# Editing a nanobody against a VRR-NUC domain-containing protein

The target is a VRR-NUC domain-containing protein, or possibly one domain of it, and the binder is a 124-residue nanobody.

Target sequence: MRESQIEKALVQQVKALGGEVRKVKWIGRNSAPDRLVMIKGNSFWAELKAPGEKPTPAQAREHERMRNMGQRIEVIDSIEQIQDLLK

Starting nanobody: QVQLVESGGGMVQPGGSLRLSCAASGFNFINFHMAWVRRAPGKGPEWVSTIRAHNGITYYADSVKGRFTISRDNAKNTLYLQMNSLKPEDTALYYCARDPYLTHPSDLDGLDYWGQGTQVTVSS

Co-folded model of the target and the binder:
């Protein structure tokens, strides 16, 4: 299973709920999460990984800074977990 | 500065109940998934239960399903484990642990901070 298949499933399921997904890149800074998922009352930032892959140390540090500022960060490495993230 | 402090352990007879608590501080608790892990005497760590941060979805090891209930109180920054119908094989040091990602509930490598543990002993 590739990261692109996970992205396609995420976009498809988010759109089914009336939401939007946007690709994210920081300007002047590294390690942005890959996507912003916008769903009324359930928005979050998503890092997409191939199965079993984990965030790099730099990504993990950025995610921690963001969580400490109240942001929801999820790592998605399987299609099966998407349903639980969107509930 | 991340701190996880477990309490509520003790000695109990088989069939008894205990409620464990874990007080969390030094991080924004509401944005982290949380887990209970136990270590029986002479054994490695065993995942027990996990609860998602945002929607409260729960996961349990097969050995505790139907007997244990994980919950969280985000207003009090506290994680709980209600343990019912306790068995001698539940005897262990119980750890509260923080999971920033929760890609796989039983994946202990995803747990980045652990408490010092609270002892649960189930014996006659």
């Amino acid at each position: 299973m590739r990261e692109s298949q996970i992205e396609k499933a995420l976009v498809q399921q988010v759109k089914a709920l009336g939401g939007e997904v946007r690709k994210v890149k920081w300007i002047g800074r590294n390690s942005a999460p890959d996507r912003l998922v916008m769903i009324k009352g359930n928005s979050f930032w998503a890092e997409l990984k191939a199965p079993g892959e984990k965030p790099t140390p730099a990504q993990a540090r950025e995610h921690e800074r963001m969580r400490n500022m109240g942001q929801r960060i999820e790592v998605i490495d399987s299609i099966e977990q998407i349903q639980d993230l969107l509930k | 500065q991340v701190q996880l402090v477990e309490s509520g352990g003790g000695m109990v007879q088989p069939g008894g109940s205990l409620r464990l608590s874990c007080a969390a501080s030094g991080f924004n608790f509401i944005n982290f998934h949380m887990a209970w892990v136990r270590r029986a005497p002479g054994k490695g760590p065993e995942w027990v239960s996990t609860i998602r941060a945002h929607n409260g979805i729960t996961y349990y090891a097969d050995s505790v399903k139907g007997r244990f209930t994980i919950s969280r109180d985000n207003a009090k920054n506290t994680l709980y484990l209600q343990m019912n119908s306790l068995k001698p094989e539940d005897t262990a040091l119980y750890y509260c642990a923080r999971d920033p990602y929760l890609t796989h509930p039983s994946d202990l490598d995803g747990l980045d901070y652990w408490g010092q543990g609270t002892q649960v002993t189930v014996s006659s």

The site on the target spans a helix bearing Glu64, Arg67 and Asn68, a strand bearing Glu74 and Val75, and another helix bearing Gln81 and Asp84. The target's loops add Lys54, Pro55, Gly70, Arg72, Asp77 and Lys87.

The nanobody meets this charged surface with its three binding loops, CDR1, CDR2 and CDR3. Numbering is sequential along each chain and follows no antibody scheme, and residues belong to the binder unless marked as the target's. Each round edits the current lead, the best design so far. All structures and outcomes come from computation, not experiment.

## Round 1: Ile57His and Tyr101His

Do Ile57His and Tyr101His strengthen the binder's hold on the target? No, predicted binding gets weaker, so neither is kept.

In the current lead, Ile57 in CDR2 rests against target Asp84 and Lys87. Tyr101 in CDR3 nestles among target Pro55, His63, Arg67 and Val75 and hydrogen bonds to that histidine. The variant cannot be placed reliably on the target, so its contacts are unknown. Histidine may be too polar for one or both spots.

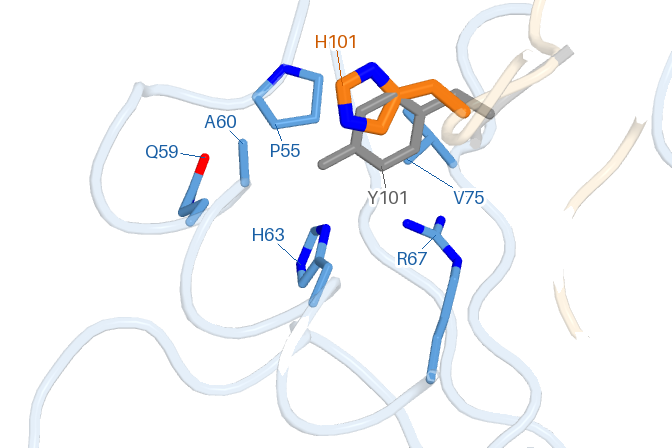
Tyr101His is shown near target Pro55, His63, Arg67 and Val75, with the old side chain gray, the new one orange and target residues blue. Throughout, dashed lines are the polar contacts of just the one model drawn; the discussion ignores those that don't recur across predictions.

## Round 2: Arg52His and Leu102Ile

Is binding diminished in the variant with Arg52His and Leu102Ile? Yes, it is predicted to be, and the starting design stays.

Arg52 in CDR2 forms a salt bridge with target Glu74 and leans on target Asp84, while Leu102 in CDR3 only grazes target Gln81. Again, no trustworthy model of the complex emerges. A shorter, mostly neutral histidine probably cannot sustain the bridge, though the two edits are not tested apart.

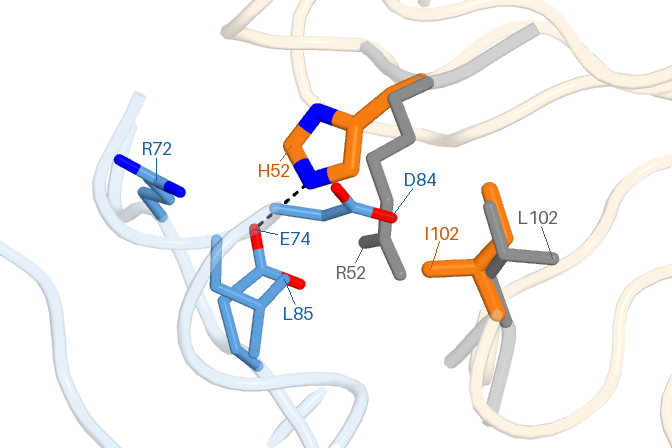
Arg52His and Leu102Ile appear with target Arg72, Glu74, Asp84 and Leu85.

## Round 3: Asn28Pro and Tyr101Leu

Which binds more tightly, the variant with Asn28Pro and Tyr101Leu or the current lead? Neither; their predicted binding looks equivalent, so the lead stays.

In CDR1, Asn28 hydrogen bonds to the backbone of target Arg67, whereas proline sits against target Asn68. Leu101 keeps contact with target Pro55 and Val75 but trades target His63 and Arg67 for Lys54. Binder Asn31 also settles against target Gly70. The gains and losses may simply balance.

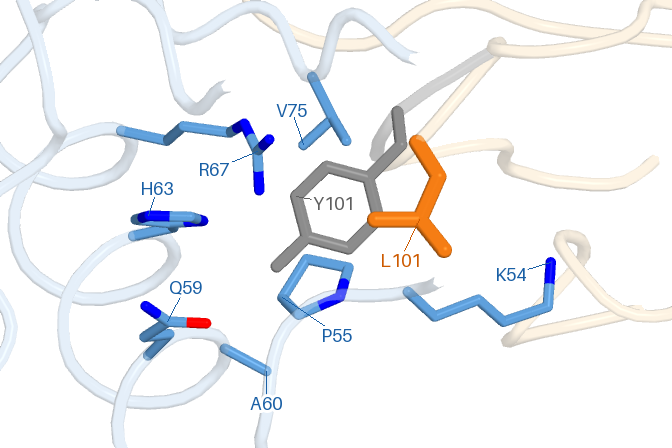
Tyr101Leu appears with target Lys54, Pro55, His63, Arg67 and Val75.

## Round 4: Asn28Leu and His104Arg

True or false: the variant with Asn28Leu and His104Arg would outperform the current lead? True, it is predicted to bind far better, and both edits are carried forward.

Leu28 gives up the bond to target Arg67 but lies against target Asn68 and hydrogen bonds to it through its own backbone. In CDR3, Arg104 turns a hydrogen bond with target Asp77 into a salt bridge, as suits a dependable positive charge beside an acid. Binder Asn31 gains a bond to the backbone of target Gln71. Either edit, or both, could drive the improvement.

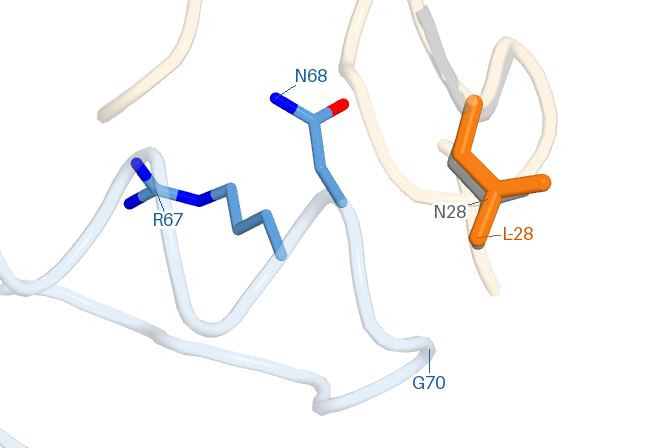
Asn28Leu appears with target Arg67, Asn68 and Gly70.

## Round 5: Phe32Asn and His54Tyr

What do Phe32Asn and His54Tyr do to the interaction? They are predicted to loosen it and are dropped.

Phe32 in CDR1 covers target Glu64 and Arg67, while the smaller asparagine hardly reaches the arginine. In CDR2, Tyr54 still lies against target Arg72 but lacks histidine's hydrogen bond to it. Binder Asn31 and Pro100 also lose hydrogen bonds, and binder Arg98 ends up near the like charge of target Arg67. Lost packing and lost bonds may both contribute.

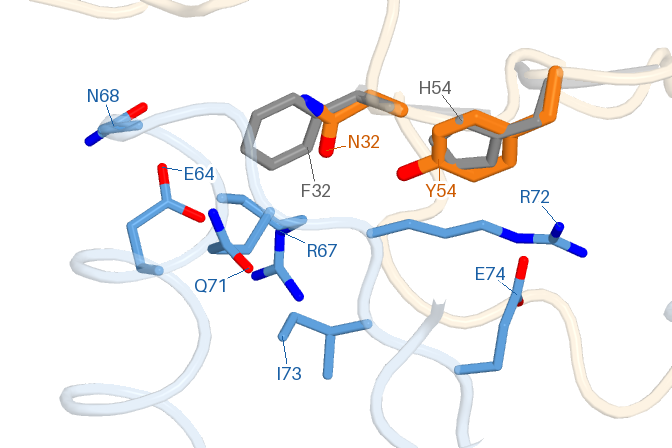
His54Tyr and Phe32Asn appear with target Glu64, Arg67, Asn68 and Arg72.

## Round 6: Phe27Asn

Does Phe27Asn strengthen the binder's hold? No, modelled binding gets weaker, and Phe27 stays.

This CDR1 phenylalanine only brushes target Asn68, and asparagine makes no lasting contact. Yet Leu28 loses its bond to target Asn68, and Asn31 loses those to the backbone of target Gly70 and Gln71. The ring may support the loop shape that positions these neighbors.

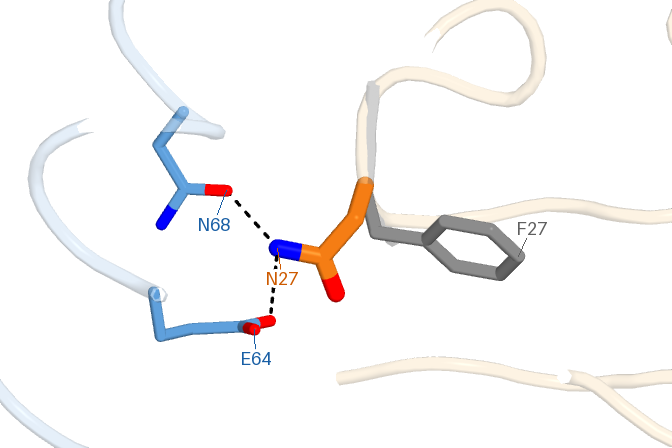
Phe27Asn appears with target Glu64 and Asn68.

## Round 7: Tyr101Trp

Is binding diminished in the Tyr101Trp variant? No, it is predicted to stay about the same, and the current lead remains.

Both rings touch target Pro55 and Val75, but tryptophan meets target Lys54 in place of Arg67. Binder Asn31 loses its bond to target Gln71. The spot seems to tolerate a larger ring without rewarding it.

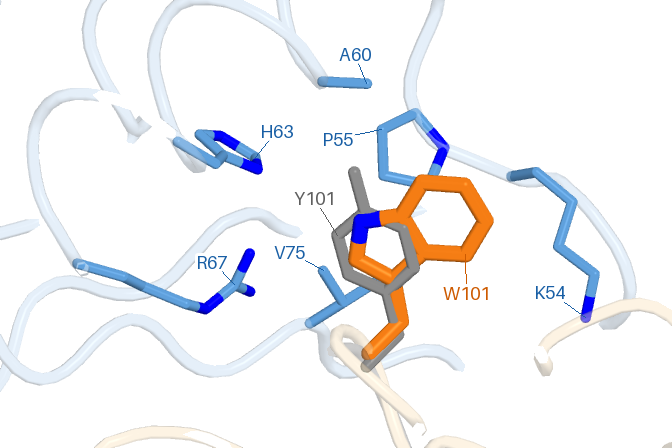
Tyr101Trp appears with target Lys54, Pro55, Arg67 and Val75.

## Round 8: Ile57Gln

Which binds more tightly, the Ile57Gln variant or the current lead? The lead does, by a wide predicted margin, so Ile57 stays.

Isoleucine rests on both target Asp84 and Lys87. Glutamine keeps the aspartate contact and adds a hydrogen bond there, but leaves the lysine, and Asn31 loses its bond to target Gln71. Charged side chains have carbon stems that suit nonpolar partners, and the new bond probably cannot repay the lost packing and the cost of shielding a polar group from water.

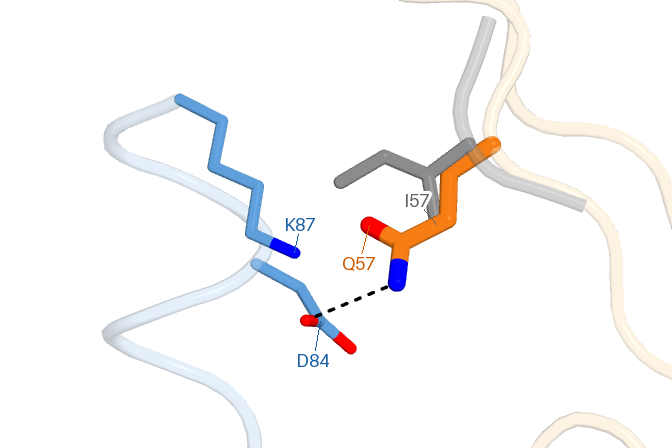
Ile57Gln appears with target Asp84 and Lys87.

## Round 9: Tyr59Lys and Thr103Met

True or false: the variant with Tyr59Lys and Thr103Met would outperform the current lead? False, it is expected to underperform and is set aside.

In CDR2, Lys59 replaces tyrosine's hydrogen bond to target Asp84 with a salt bridge. In CDR3, Met103 retains threonine's packing against target Val75 and Asp77, and its backbone bonds to target Gln81. These apparent gains do not explain the result.

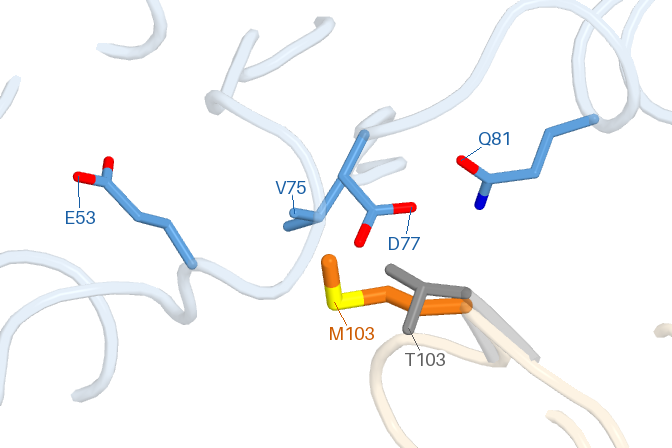
Thr103Met appears with target Val75, Asp77 and Gln81.

## Round 10: Phe27Ser

What does Phe27Ser do to the interaction? It loosens the modelled interaction and is not kept.

Serine, like phenylalanine, only skims target Asn68, but Asn31 again loses its bonds to target Gly70 and Gln71. Two small polar replacements now agree, supporting the inference that Phe27 braces CDR1.

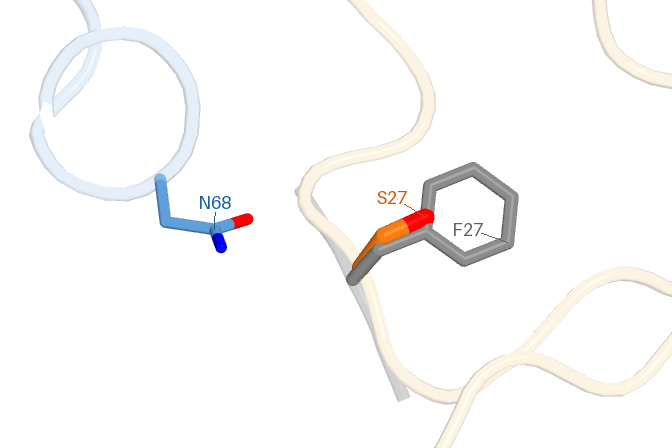
Phe27Ser appears with target Asn68.

## Round 11: Tyr101Phe

Does Tyr101Phe strengthen the binder's hold? Yes, it strengthens predicted binding and joins the current lead.

Without its hydroxyl, the ring stays on target Pro55 and exchanges target Arg67 and Val75 for Lys54 and Ala60. The gain comes even though Asn31 loses its bond to target Gln71. A wholly nonpolar ring, smaller than tryptophan's, plausibly fits this patch of proline, alanine and lysine stem better.

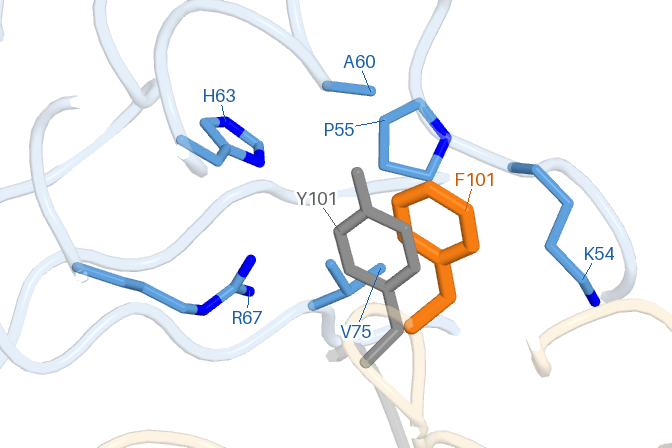
Tyr101Phe appears with target Lys54, Pro55, Ala60, Arg67 and Val75.

## Round 12: Phe101Tyr and Asp107Asn

Is binding diminished in the variant with Phe101Tyr and Asp107Asn? Yes, predicted binding falls sharply, and both edits are dropped.

Tyr101 leaves target Lys54 and Ala60 and returns to target His63, Arg67 and Val75. In CDR3, Asp107 forms a salt bridge with target Lys54, while neutral asparagine finds no stable partner. Restoring tyrosine undoes the previous gain, but the larger drop suggests that the bridge matters too.

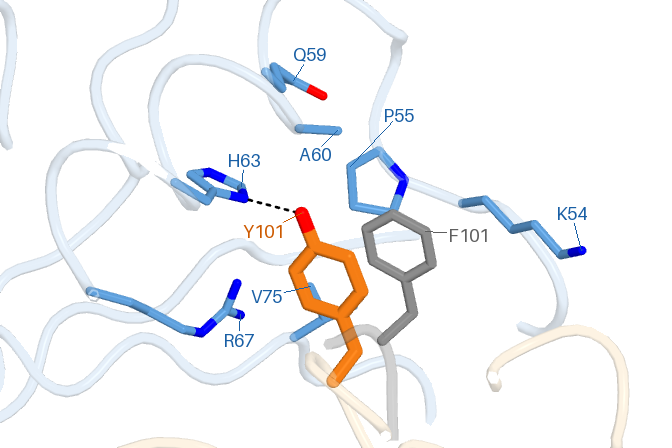
Phe101Tyr appears with target Lys54, Pro55, Ala60, His63, Arg67 and Val75.

## Round 13: His54Phe

Which binds more tightly, the His54Phe variant or the current lead? The lead is predicted to, and it stays.

Phenylalanine lies against target Arg72 as histidine does, but cannot form histidine's hydrogen bond. Tyrosine loses the same bond in round 5, so packing alone appears insufficient here.

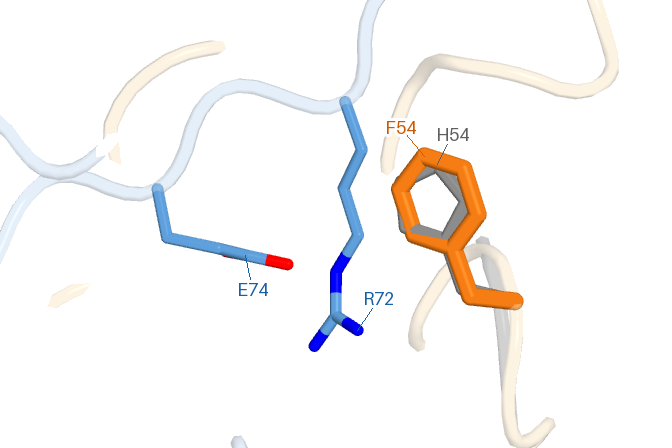
His54Phe appears with target Arg72 and Glu74.

## Round 14: His54Arg and Pro100Arg

True or false: the variant with His54Arg and Pro100Arg would outperform the current lead? True, its computed binding is better, and it becomes the lead.

Arg54 stays against target Arg72 despite their like charges, and hydrogen bonds to the backbone of target Gly70 instead. In CDR3, Arg100 keeps proline's backbone bond to target Arg67. Thr103 gains a bond to target Lys54, while Asn31 and Asn55 lose bonds to target Gly70 and Lys87, respectively. Arginine's long reach at position 54 may help, but neither edit is tested alone.

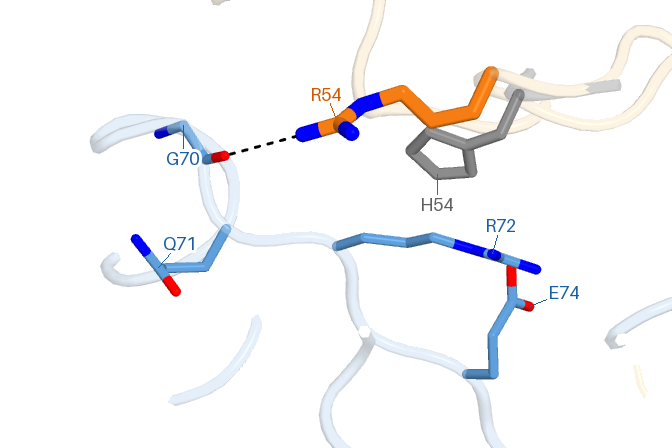
His54Arg appears with target Gly70, Gln71, Arg72 and Glu74.

## Round 15: Asn55Gly and Phe101Tyr

What do Asn55Gly and Phe101Tyr do to the interaction? They are expected to loosen it, so neither is kept.

Asn55 in CDR2 hydrogen bonds to the backbone of target Asp84, while glycine makes no persistent contact. Tyr101 trades target Ala60 for Val75, and Asn31 regains its bond to target Gly70. Since tyrosine already trails phenylalanine here, the cost of glycine remains uncertain.

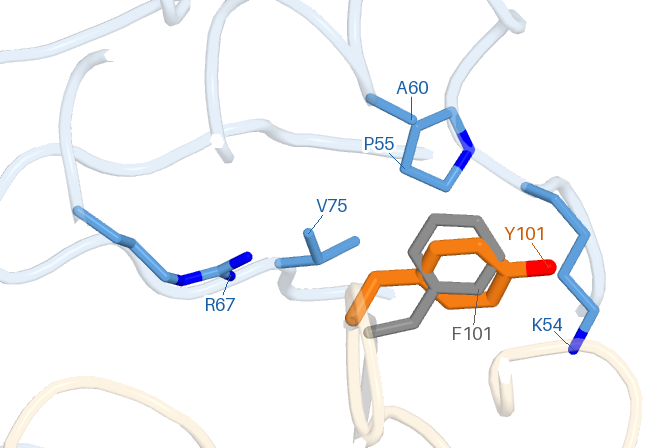
Phe101Tyr appears with target Lys54, Pro55, Ala60 and Val75.

## Round 16: Ile57Arg and Thr103Tyr

Do Ile57Arg and Thr103Tyr strengthen the binder's hold? No, predicted binding gets much weaker, and the current lead stands.

Arg57 gains a salt bridge with target Asp84 but loses contact with target Lys87. Tyr103 lies against target Lys54, Val75 and Asp77, without threonine's bond to the lysine. Binder His33, Asn55 and Leu102 all lose hydrogen bonds, suggesting that one or both bulkier side chains disturb the wider fit.

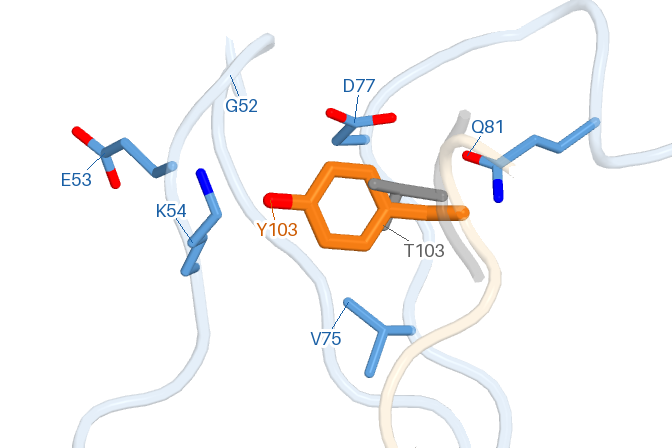
Thr103Tyr appears with target Lys54, Val75, Asp77 and Gln81.

## The resulting design

The best design comes from round 14 and carries Asn28Leu, His54Arg, Pro100Arg, Tyr101Phe and His104Arg. It is predicted to bind far better than the start, and its interface is modelled with confidence.

Final sequence: QVQLVESGGGMVQPGGSLRLSCAASGFLFINFHMAWVRRAPGKGPEWVSTIRARNGITYYADSVKGRFTISRDNAKNTLYLQMNSLKPEDTALYYCARDRFLTRPSDLDGLDYWGQGTQVTVSS

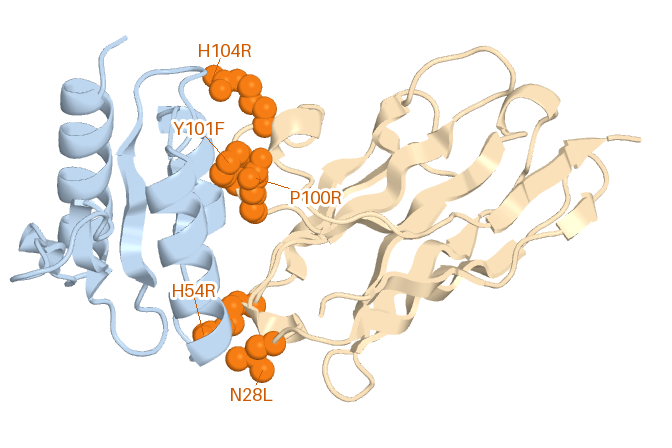
The whole complex shows the target in pale blue and the binder in pale orange, with side chains that differ from the start as orange spheres.

## What this target wants from a binder

The predictions favor a binder that answers the site's charges: Arg52 with target Glu74, Arg98 with target Glu64, Arg104 with target Asp77, and Asp107 with target Lys54. More salt bridges are not automatically better, since both variants that add one to target Asp84 fare worse.

They also favor nonpolar packing: Phe101 on target Lys54, Pro55 and Ala60, Ile57 on target Asp84 and Lys87, and Leu28 and Phe32 on the helix around target Asn68. Position 54 seems to need a side chain that both packs and makes a hydrogen bond. Single edits support the preferences at positions 27, 54, 57 and 101, while the others rest on paired edits or modelled contacts.

The predictions argue against polar replacements for Ile57, phenylalanine at position 54 and, probably, removing the charge of Arg52 or Asp107. They also disfavor small polar replacements for Phe27, which scarcely meets the target but appears to hold its neighbors in place.